Side-chain replacements in a minibinder against arsenate reductase

The binder covers a surface of arsenate reductase, from a Planctomycetota bacterium, made up of an exposed strand, the helices on either side of it and nearby loops. All structures and changes in binding described here are computed estimates, and none has been checked by experiment.

Target sequence: MDNVFIHLGTCNTCKKIWQQLGAKAQKKLTQRELKSAPLKPGEVDALKKLAGSYEALFSRRSQQIKKLGLDVKSFGEKDFRKYILEHYSFLKRPVVVVDGNIFIGNAKAAVDGAKAAL

Starting sequence of the 88-residue minibinder: QVIILKYLVTAELAEKDRSKKPAAARIFFIDEEGNSAARLAKMDGKRTKPITVLLDDVPYRITAIGEYKNGKQEPLTFRIRLRRIPND

The binder's third strand pairs with the target strand running from N101 to I104. Its second and sixth strands meet the target around K49 to G52, while its first and fourth lie against the helix bearing K108, A109 and D112. Each variant is made from, and compared with, the parent sequence, meaning the best design so far.

Variant 1. If L40H is engineered into this binder, the target is predicted to find it an essentially unchanged partner. Leucine and histidine both hydrogen bond to target N101 through their backbone, which may explain why the side chain matters little at this third-strand position. The parent sequence keeps leucine.

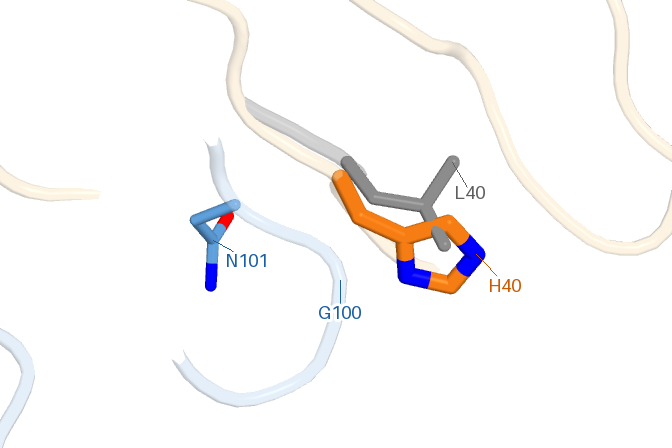
L40H beside target G100 and N101, with the old side chain in gray, the new one in orange and target residues in blue. Throughout, dashed lines are the polar contacts of just the one model drawn; the description keeps to bonds found in a majority of the models.

Variant 2. If R39T is tested, it is expected to come out far behind the parent sequence. On the binder's third strand, arginine hydrogen bonds to target N101 and rests against both N101 and F103. Threonine only grazes N101. Its short, branched side chain probably cannot reach across the aromatic ring, and arginine stays.

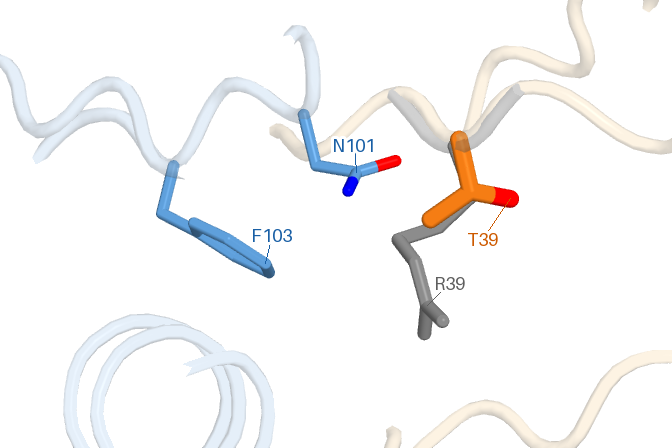
R39T with target N101 and F103.

Variant 3. A37E behaves in the model as a severely compromised binder. Alanine, also on the third strand, lies against target F103, and so does glutamate, so the contacts alone do not explain the drop. One possibility is the cost of stripping water from a charged group beside a nonpolar ring. The replacement is dropped.

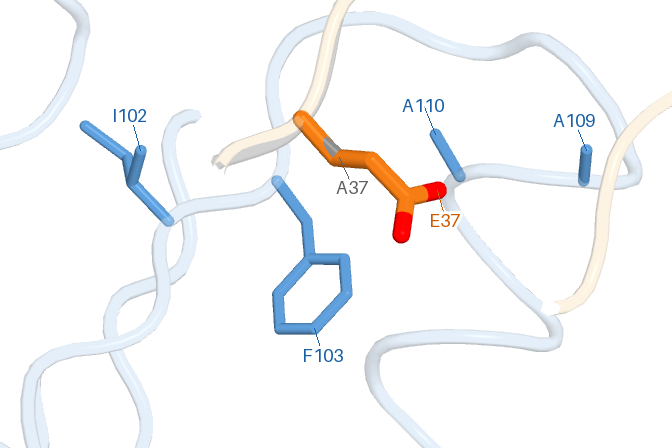
A37E among target I102, F103, A109 and A110.

Variant 4. Binding-wise, D56Q is predicted to be improved. The fourth-strand aspartate touches target A109 and hydrogen bonds to its backbone, whereas glutamine only brushes A107 and A109. Binder G34, N35 and S36 also lose their respective contacts with target K92, A107 and I104. These thinner contacts do not account for the gain, but D56Q enters the parent sequence.

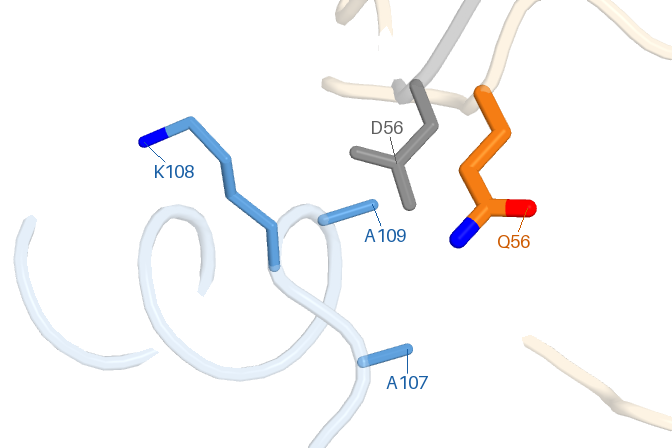
D56Q next to target A107, K108 and A109.

Variant 5. For A38S, computed affinity is lower than that of the parent sequence. Alanine on the third strand lightly touches target L50, A51, N101 and I102. Serine hydrogen bonds to the L50 backbone and pairs its own backbone with that of I102, while binder R39 regains its bond to target N101 and binder Q56 settles against target A109. The added contacts leave the loss unexplained, although a hydroxyl may be costly in this largely nonpolar spot. Alanine stays.

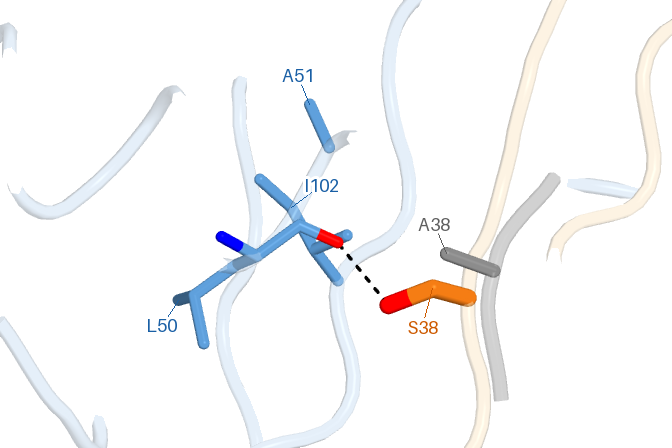
A38S with target L50, A51 and I102.

Variant 6. R39H is flagged by the prediction as probably indistinguishable from the parent sequence. Histidine lies against target F103 as arginine does, and binder G34, S36 and A37 recover contacts with target K92, I104 and F103. Taken with the threonine result, this suggests that covering F103 matters more than having arginine in particular. The parent sequence retains R39.

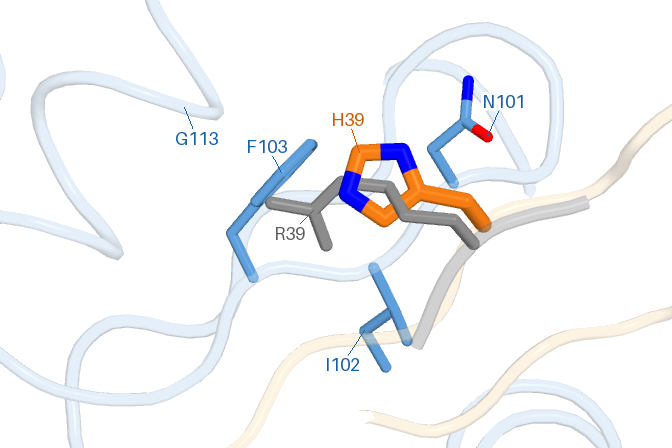
R39H near target N101, I102, F103 and G113.

Variant 7. With A37F built in, the target is expected to find this binder a tighter partner. A37 has no stable target contact in the parent sequence, whereas phenylalanine rests against target F103. Binder G34 and S36 regain backbone hydrogen bonds to target K92 and I104, and binder N35 again meets target A107. Contact between the two aromatic side chains plausibly steadies the strand pairing. The parent sequence now carries D56Q+A37F.

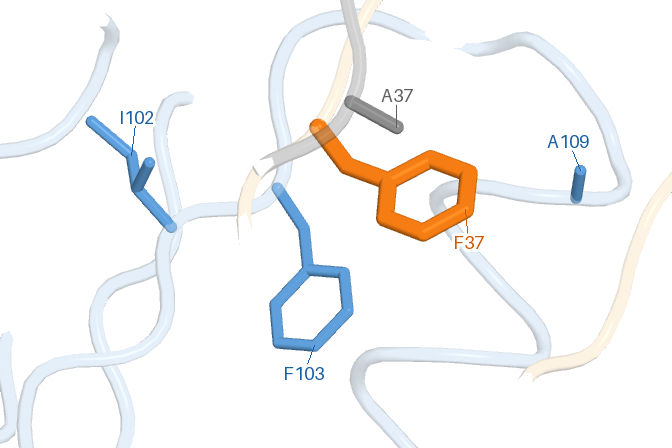
A37F beside target I102, F103 and A109.

Variant 8. Put to the test, R26I is predicted to finish far behind the parent sequence. From the second strand, arginine leans on target L50 and hydrogen bonds to the backbone of target G100. The isoleucine variant yields no reliable bound arrangement, so its contacts cannot be read. Losing a long hydrogen bond donor is a plausible but uncertain cause. Arginine is kept.

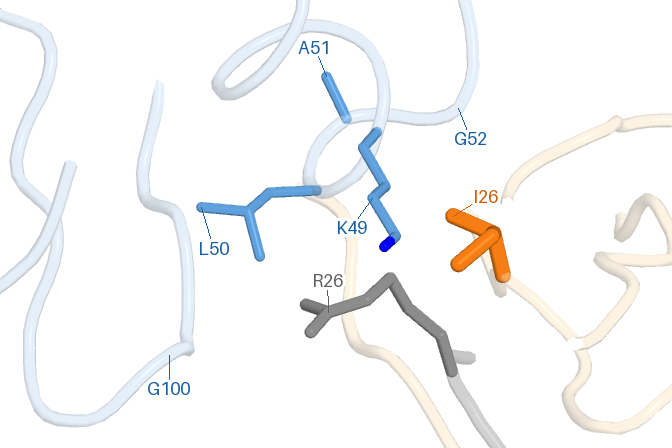
R26I with target K49, L50, A51, G52 and G100.

Variant 9. F37I is modeled as a compromised binder. Isoleucine preserves the contact with target F103 and adds one with A110, so touching more residues is not enough. Given the alanine and glutamate results, a broad, flat ring appears to suit this site better than a small, charged or branched side chain. Phenylalanine remains.

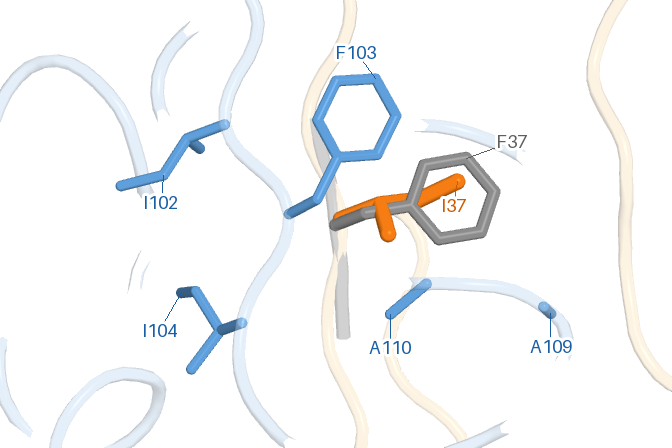
F37I among target I102, F103, I104, A109 and A110.

Variant 10. In terms of predicted binding, L40I is about unchanged. The backbone hydrogen bond to target N101 survives, as it does with histidine. Binder R26 gains a hydrogen bond to the backbone of target L50 without evident benefit, and the parent sequence keeps leucine.

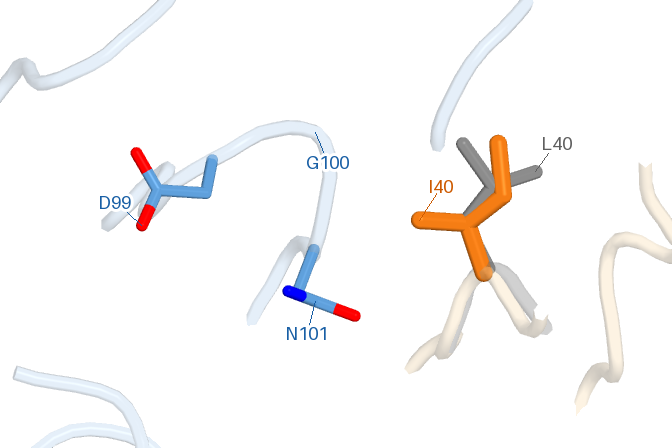
L40I near target D99, G100 and N101.

Variant 11. For L40H, now on the D56Q+A37F background, computed affinity is similar to that of the parent sequence. Once again, either residue bonds to target N101 through its backbone. The two adopted replacements seem not to have created a side-chain preference here, and histidine is not carried forward.

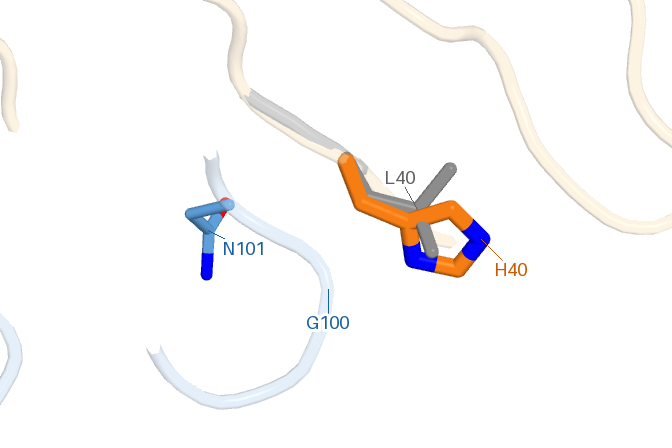
L40H with target G100 and N101.

Variant 12. The model marks Q56E as probably no different from the parent sequence. Here glutamine and glutamate both touch target A109 and hydrogen bond to the backbone of K108 and A109. Because glutamate is tolerated, the earlier gain over aspartate may owe more to side-chain length than to removing a charge. Glutamine stays.

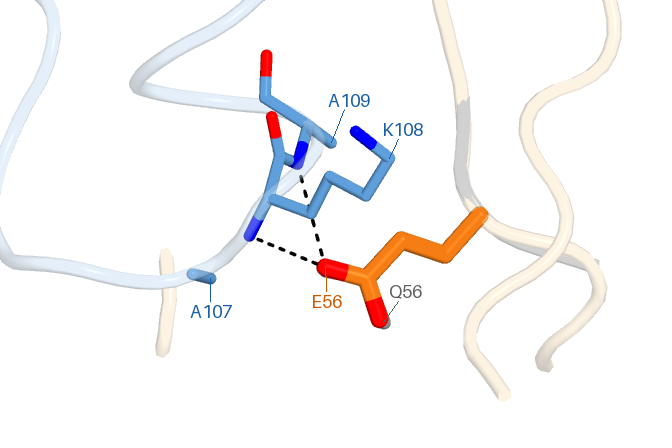
Q56E beside target A107, K108 and A109.

Variant 13. If Q73L is introduced, the target is predicted to find the binder much the same partner. Glutamine on the sixth strand lies along target K49 and hydrogen bonds to its backbone. Leucine keeps the contact without the bond, while binder R26 gains a bond to the target L50 backbone. The lost bond may be dispensable or compensated. The parent sequence is unchanged.

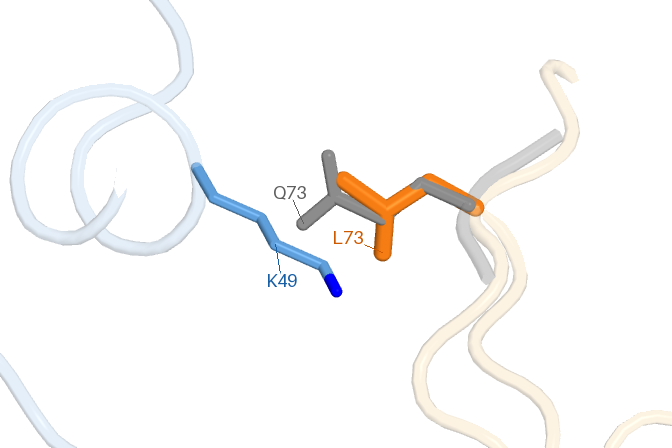
Q73L next to target K49.

Variant 14. If A38V is tested, it is expected to come out level with the parent sequence. Valine maintains the backbone pairing with target I102 and adds nonpolar contacts with A51 and I102, and binder R26 picks up a bond to the target L50 backbone. Set beside serine, this suggests that the site accepts modest nonpolar bulk more readily than a hydroxyl. Alanine is retained.

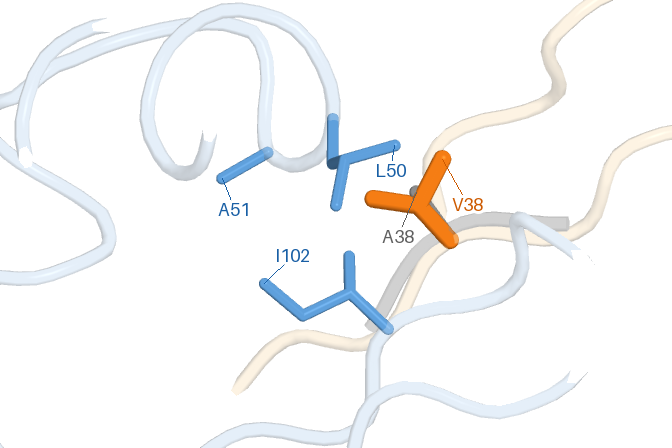
A38V with target L50, A51 and I102.

Variant 15. L54E behaves computationally as a weakened binder. Leucine on the fourth strand sits against target D112, and glutamate brings a second negative charge close to that aspartate. Repulsion is the likely cause, so a residue tolerated at binder position 56 can be a liability just two positions away. Leucine stays.

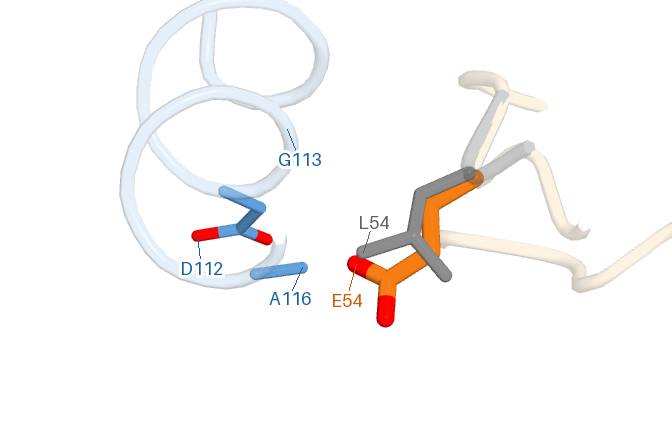
L54E near target D112, G113 and A116.

Variant 16. Binding-wise, L55Y is predicted to be greatly impaired. The fourth-strand leucine only skims target A109, and tyrosine makes no lasting target contact. Binder V2 loses contact with target K108, and binder I4 with K108 and A109. Binder D57 gains a salt bridge to K108 but also approaches the like-charged target D112. The larger ring may disturb how this side of the binder sits on the helix, and it is not adopted.

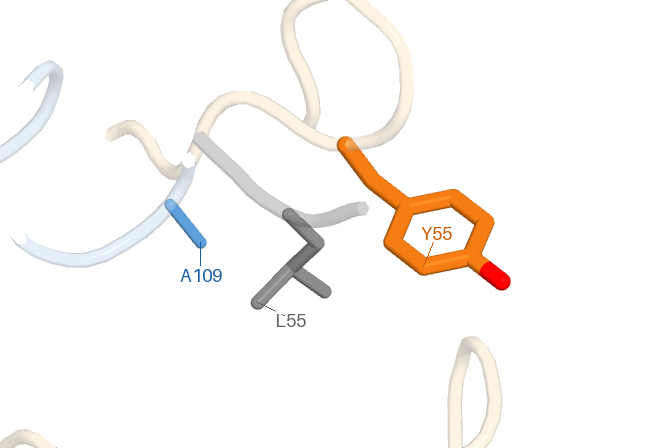
L55Y with target A109.

The best design overall is D56Q+A37F. It is predicted to bind far better than the starting design, and its interface is modeled with confidence.

Final sequence: QVIILKYLVTAELAEKDRSKKPAAARIFFIDEEGNSFARLAKMDGKRTKPITVLLQDVPYRITAIGEYKNGKQEPLTFRIRLRRIPND

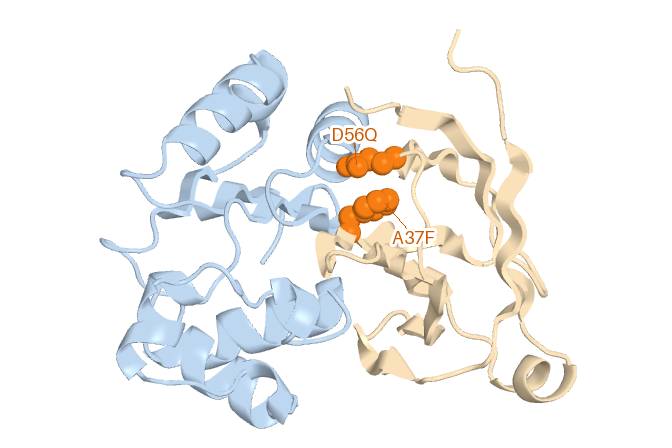
The final complex, with the target in pale blue, the binder in pale orange and the side chains from D56Q+A37F as orange spheres.

The predictions favor a binder whose third strand pairs with the target's exposed strand, using the backbone of binder S36, A38 and L40 to hold target I104, I102 and N101. They also favor covering target F103 with an aromatic ring at binder position 37 and a long or flat side chain, arginine or histidine, at 39. On the flanks, they favor keeping binder R26 against target L50 and G100, leucine at 54 beside target D112, and glutamine or glutamate at 56 within reach of the target K108 and A109 backbone. Binder position 38 suits a small nonpolar residue, while 40 and 73 tolerate the alternatives tried.

In the binder, the predictions disfavor glutamate at 37 or 54, serine at 38, and shorter branched side chains in place of R26, F37 or R39. They also disfavor tyrosine at 55, where a residue that hardly meets the target may still help position those that do.